# Side-chain swaps in a minibinder against a LytTR-type domain

The binder covered a surface of strands and helices on an HTH LytTR-type domain-containing protein from Lachnospiraceae, where hydrophobic side chains lay among polar and charged ones. All structures and binding effects described here came from computation, not experiment.

Target sequence: MNVIYQNDDSIDSDSALIKTHSKFEDLEKLLEYVRAYNNKLNVKKDDHLYQIAINKFIRFYSGAKLVYAQTEKEEYHISKRLYELEEILPVQFVRVSNSEIINLDYVSHFSMSVGGIINIEFKNGTMTSSSRRYLKKIKEILYHEK

Starting binder, 72 residues in three helices: MSEEEREEAFAEFVKEGAEVFAETVEEYGKNNLSIDEIVRKFRKIAERLGLEYSTRRLFLQALVLVEDKPAQ

Modelled complex:
Amino acid sequence: MNVIYQNDDSIDSDSALIKTHSKFEDLEKLLEYVRAYNNKLNVKKDDHLYQIAINKFIRFYSGAKLVYAQTEKEEYHISKRLYELEEILPVQFVRVSNSEIINLDYVSHFSMSVGGIINIEFKNGTMTSSSRRYLKKIKEILYHEK
Amino acid sequence: MSEEEREEAFAEFVKEGAEVFAETVEEYGKNNLSIDEIVRKFRKIAERLGLEYSTRRLFLQALVLVEDKPAQ
């Protein structure tokens, strides 16, 4: 594949225009790769670096010293703090406690236990819970922002 | 939207959201609340009232309502 580079200041500064011949093979595969650009996180497992698409992560949670980033099958760690992740993650990610962010695309159901604990079930059958104290704090924020 | 119009829309969103949430809990029970359905219902209310809320904000509103209704 030959790539030709030209600047074009007539388009938005956060945009790129791709022109191809109408018979260009595998155009959809190229567009998938381009759409994945900047939608990845750098994570570590066993001293190896990985770039993984953000939409593959089901949750982020803090442990003793690290923030862990979980996909459906693997667990990695990431150098970002949960509050930093909140600032960059797309809108399907929601913080549910001081120690956890979840991906709503992977959540199937939630429920209320007898003690008022909110249980959250992921599509792969794993579960987590929300913090009542954190949700009270969130209520104050939501009602102030309106 | 003016600040006063937004305050009125928010108050109506909270009121209608609480009503819709209570109906959903009565229909499906507290133990099997579908996130997609609740968020979809809340988005419909917010859009009608001119409120542009993210999925995260709509979900958090639902969770706040759950926290306000202790288990019986």

Each design was built from, and compared with, the parent sequence, meaning the best design up to that point. Residues belong to the binder unless attributed to the target.

## 1. L60→M

L60, in helix 3, rested against target V94, I138 and L142. After the swap, predicted affinity was level with the parent sequence, which was retained. Methionine reached the same residues, suggesting that this hydrophobic patch accepted either side chain.

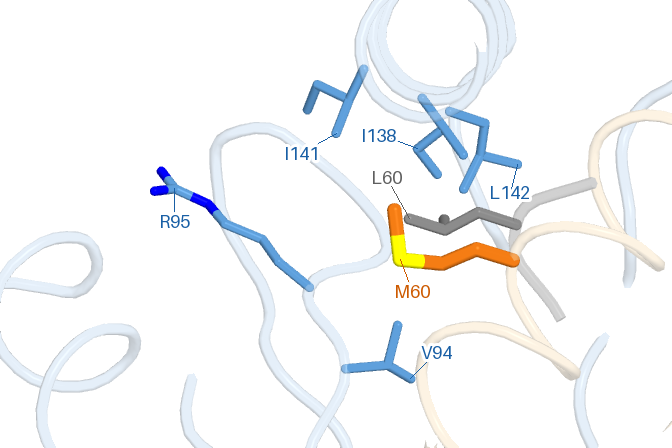
L60→M beside target V94, I138 and L142, with the old side chain gray, the new one orange and target residues blue. Only one of the repeated predictions is pictured each time, with dashes for its possible hydrogen bonds; a bond that most other predictions lack is treated as absent in the text.

## 2. F10→A + K30→R + I38→L

F10 touched target Y143 and K146, K30 shared a backbone hydrogen bond with target M112, and I38 met target F110. The binder ended up with weaker predicted binding and was set aside. It could not be placed reliably; losing the aromatic ring may have mattered, but no swap was isolated.

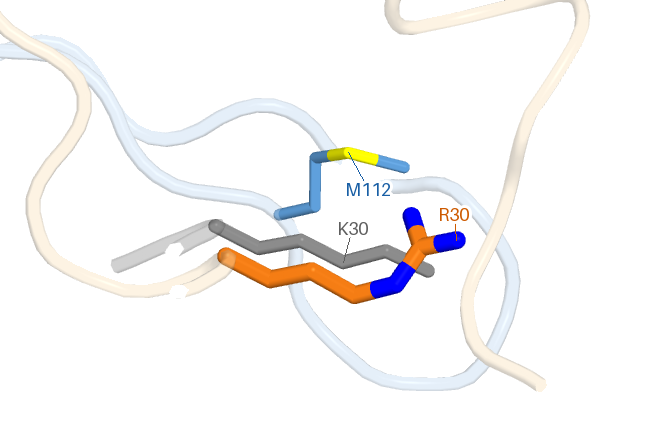
K30→R next to target M112.

## 3. K30→W + N32→M + R56→L

Loop residues K30 and N32 hydrogen-bonded to target M112 and H109, respectively, while R56 in helix 3 lay against target V94. This variant was predicted to bind far worse and was dropped. No dependable complex emerged to show which of these hydrophobic replacements was responsible.

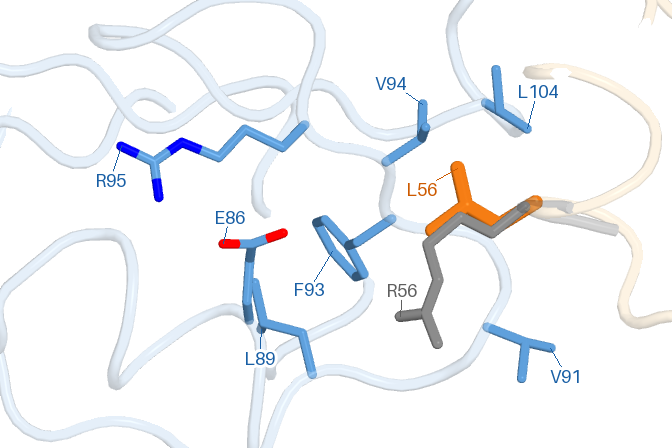
R56→L near target V91, V94 and L104, with the variant laid onto the earlier design's pose.

## 4. L33→W

Loop residue L33 packed against target F110 and hydrogen-bonded with it, backbone to backbone. In a word, predicted binding was worse, so leucine stayed. Tryptophan still touched target F110, but the hydrogen bond disappeared, as did the contacts of K30 with target M112. The bulky ring probably displaced the loop from the target strand.

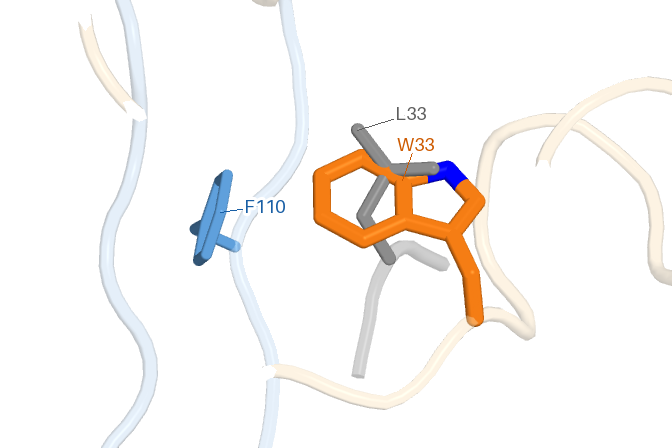
L33→W beside target F110.

## 5. L63→P

L63, midway along helix 3, contacted target F110, I118 and L135. Computed affinity went sharply down, and the swap was rejected. The binding geometry was uncertain, but proline lacks a backbone amide hydrogen and plausibly disrupted the helix while removing leucine's packing.

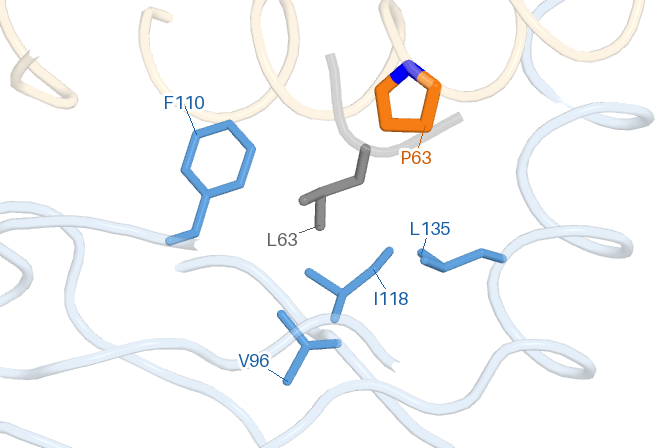
L63→P near target F110, I118 and L135, with the variant laid onto the earlier design's pose.

## 6. A71→I

A71, at the end of helix 3, touched target V114. After the swap, the binder showed predicted parity with the parent sequence, which remained in place. Isoleucine found no consistent partner, suggesting that this position contributed little.

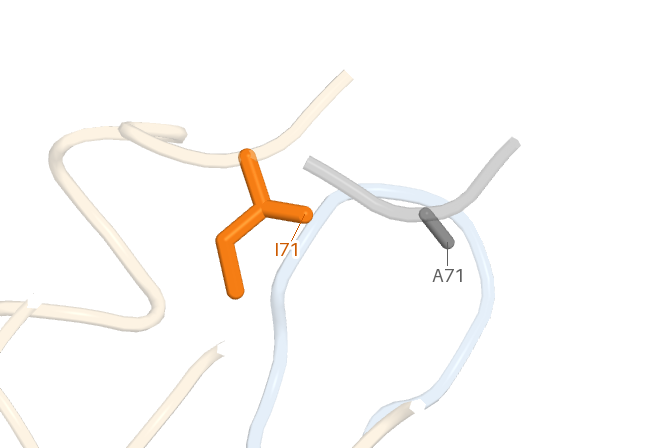
A71→I, with the old binder laid onto the new pose and no target residue close enough to draw.

## 7. R57→E

R57, in helix 3, lay against target L142 and hydrogen-bonded to its backbone. The design came out binding far worse in the prediction and was discarded. No reliable arrangement was obtained, although a negative charge might be unwelcome near the exposed carbonyls at the end of a target helix.

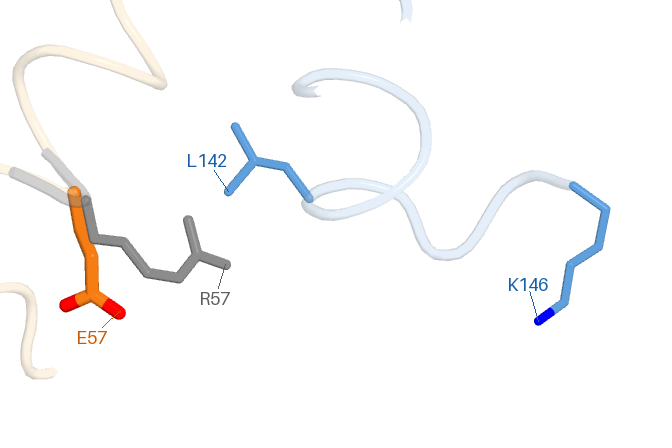
R57→E near target L142 and K146.

## 8. I38→V + R57→S + A71→S

I38, R57 and A71 contacted target F110, L142 and V114, respectively. The variant was expected to bind worse and was not kept. Shorter side chains at 38 and 57 may have reduced packing, but without a trustworthy complex the cause remained open.

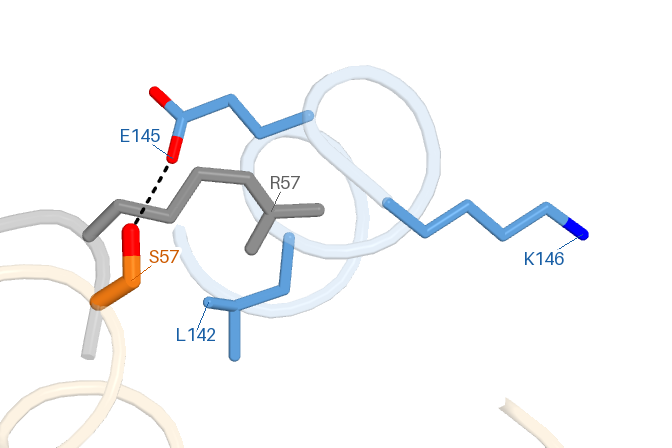
R57→S near target L142, E145 and K146.

## 9. K30→L + N31→L + I35→M

K30 bonded to the backbone of target M112, N31 grazed the same strand, and I35 in helix 2 met target V107, H109 and F110. The predicted effect was essentially neutral, leaving the parent sequence unchanged. Both leucines only brushed the target, whereas M35 packed against target L104, V107 and F110 and formed a backbone hydrogen bond with target S108. Gains and losses may have cancelled.

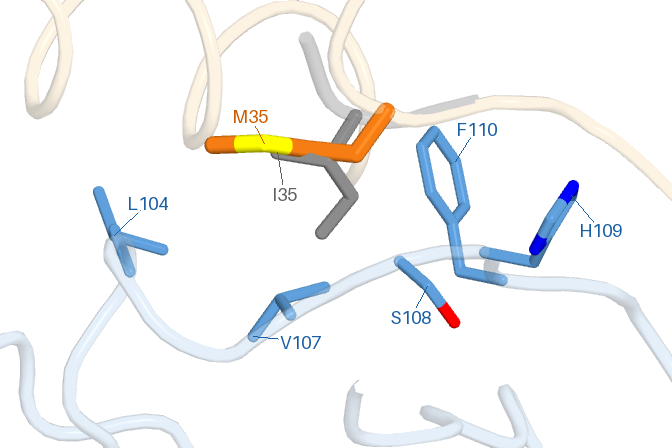
I35→M among target L104, V107, S108 and F110.

## 10. Y53→P + S54→G + R57→K

Y53 and R57 hydrogen-bonded to the backbones of target K146 and L142, respectively; S54 had no regular partner. Predicted affinity fell steeply, and the design was dropped. Its placement was unresolved. Proline and glycine could have altered the loop entering helix 3, but their effects were inseparable from that of lysine.

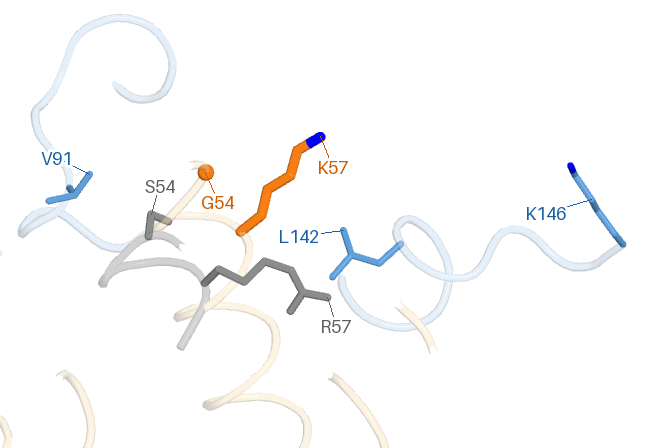
R57→K and S54→G with target V91, L142 and K146.

## 11. P70→A

P70, late in helix 3, made no lasting target contact. After the swap, the binder showed a large predicted gain in affinity and became the parent sequence. A70 settled against target G116 and I118, L63 reached target I120, and E67 packed against target R132, although R57 lost its hydrogen bond to target L142. Removing proline probably let the helix end form regularly and approach the target.

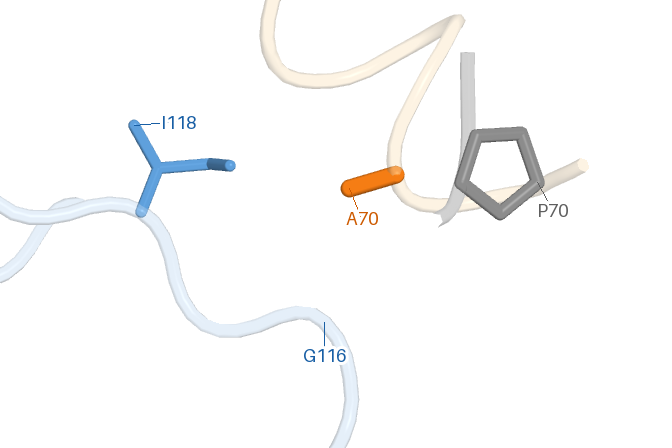
P70→A beside target G116 and I118.

## 12. F59→K

F59, in helix 3, sat among target V94, V96, I102, L104 and F110. The binder ended up with far better predicted binding, and K59 was carried forward. Lysine kept contact with target L104, hydrogen-bonded to its backbone and formed a salt bridge with target D105. L60 gained packing on target L104 and L142, while some contacts elsewhere were lost. Despite the hydrophobic surroundings, a long side chain reaching polar partners apparently suited this site better.

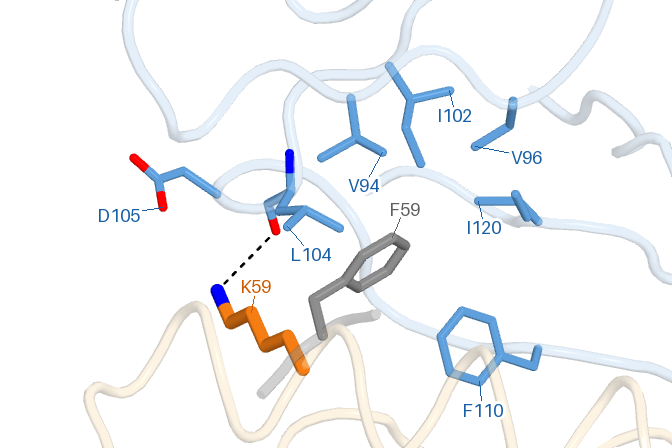
F59→K among target V94, L104, D105 and F110.

## 13. L63→I + V64→M + D68→E

Along helix 3, L63 touched target F110 and L135, V64 met target I138 and K139, and D68 formed a salt bridge with that lysine. The variant was predicted to bind worse and was set aside. E68 kept the bridge and M64 packed more widely, but I63 traded target L135 for L104. Y53 lost its hydrogen bond, and K59 its salt bridge. The helix may have shifted unfavorably, despite new polar contacts from R56 and R57.

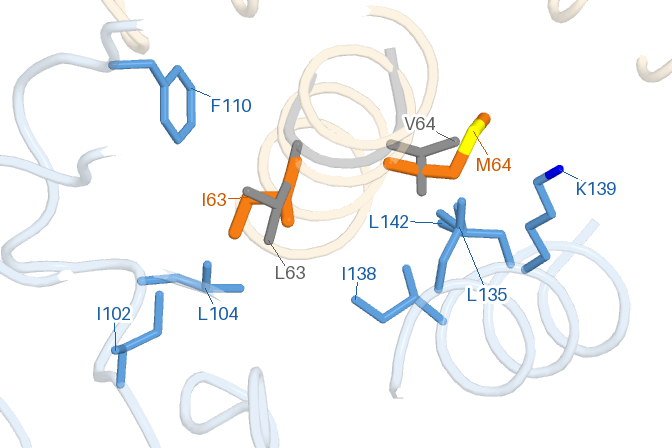
V64→M and L63→I with target L104, F110, L135, I138 and K139.

## 14. F10→D

F10, in helix 1, lay against target Y143 and K146. Put simply, modelled binding was worse, and phenylalanine stayed. Aspartate held no stable contact, R6 and Y53 lost their hydrogen bonds to target K146, and E7 no longer touched it. The ring probably helped hold the target's C-terminal end against these neighbors.

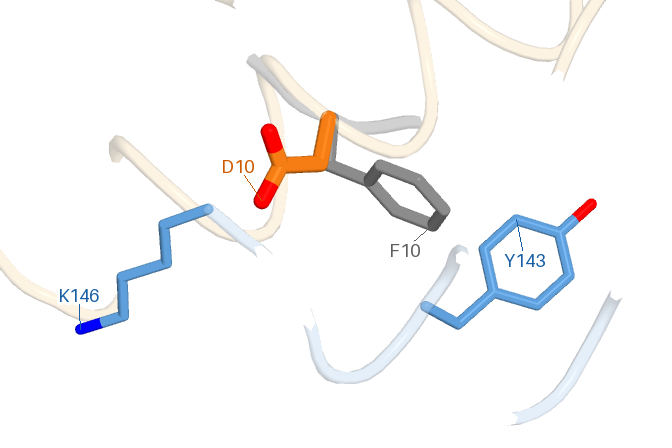
F10→D near target Y143 and K146.

## 15. F21→V + S34→P + I35→V

In the parent sequence, F21 had no persistent target contact and S34 skimmed target S108 and H109. I35 met target V107, S108 and F110, with a backbone hydrogen bond to that serine. Predicted affinity went up, and all three swaps were adopted. P34 and V35 packed against target H109, V35 kept the backbone bond, and V21 remained unengaged. Proline may have stiffened the loop, though no swap was tested alone. The salt bridges of K59 and E67 disappeared, suggesting that neither was essential.

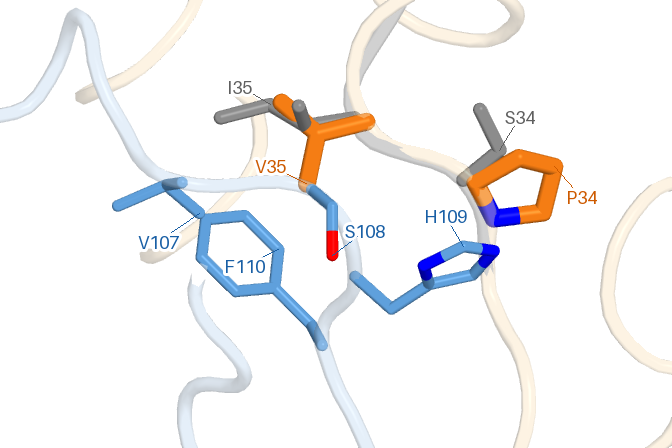
I35→V and S34→P along target V107, S108, H109 and F110.

## 16. K59→N

K59 rested on target L104 and hydrogen-bonded to its backbone. After the swap, the binder showed a predicted loss in affinity, so lysine was retained. Asparagine preserved the packing but not the bond, probably because it was too short. Q61 also lost its hydrogen bond to target Y143.

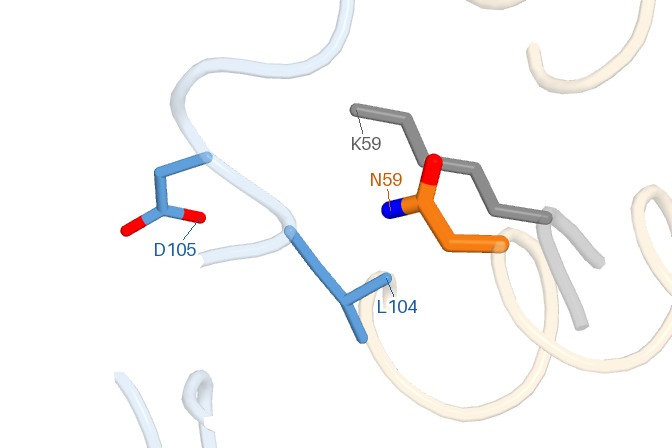
K59→N beside target L104 and D105.

## 17. L33→E + K59→F + Q61→L

L33, K59 and Q61 hydrogen-bonded to target F110, L104 and Y143, respectively. The binder ended up binding worse in the model, and the parent sequence stood. F59 regained hydrophobic contacts and L61 touched target L142, but E33 merely grazed target H109, and K30 released target M112. The added packing apparently did not offset the lost hydrogen bonds and loop contacts, although each swap's share was unknown.

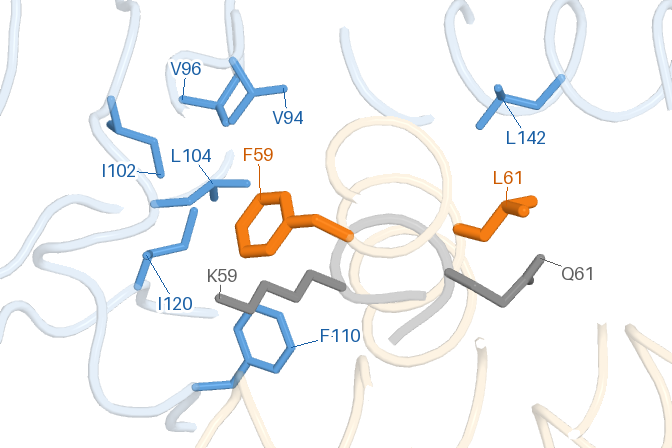
K59→F and Q61→L with target V94, I102, L104, F110 and L142.

## The best design and what the target favored

Design 15 was best overall, combining F21→V + S34→P + I35→V + F59→K + P70→A. It was predicted to bind far better than the starting binder, through a confidently modelled interface.

Final sequence: MSEEEREEAFAEFVKEGAEVVAETVEEYGKNNLPVDEIVRKFRKIAERLGLEYSTRRLKLQALVLVEDKAAQ

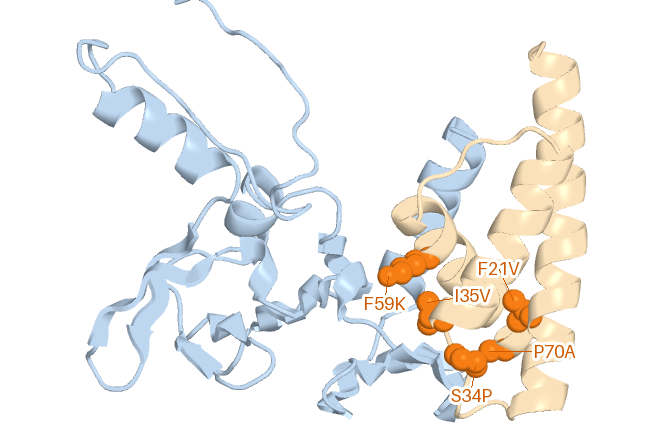
The final complex, with the target pale blue, the binder pale orange and side chains that differ from the start as orange spheres.

The predictions favored an unbroken helix 3 with an aliphatic face. L60, L63, V64 and V66 covered the patch around target V94, F110, I118, L135 and I138, with methionine tolerated at 60, while a small alanine at 70 fitted beside target G116. Polar residues bordered this face: lysine at 59 reached the backbone of target L104 and outranked both phenylalanine and asparagine, Q61 bonded to target Y143, and acidic D68 paired with target K139.

They also favored backbone hydrogen bonds along the target strand from S108 to M112, with leucine at 33 and, as part of a combined change, proline at 34 and valine at 35. In helix 1, aromatic F10 suited target Y143 and K146. The choices they argued against were proline at 63 or 70, tryptophan at 33, aspartate at 10 and glutamate at 57.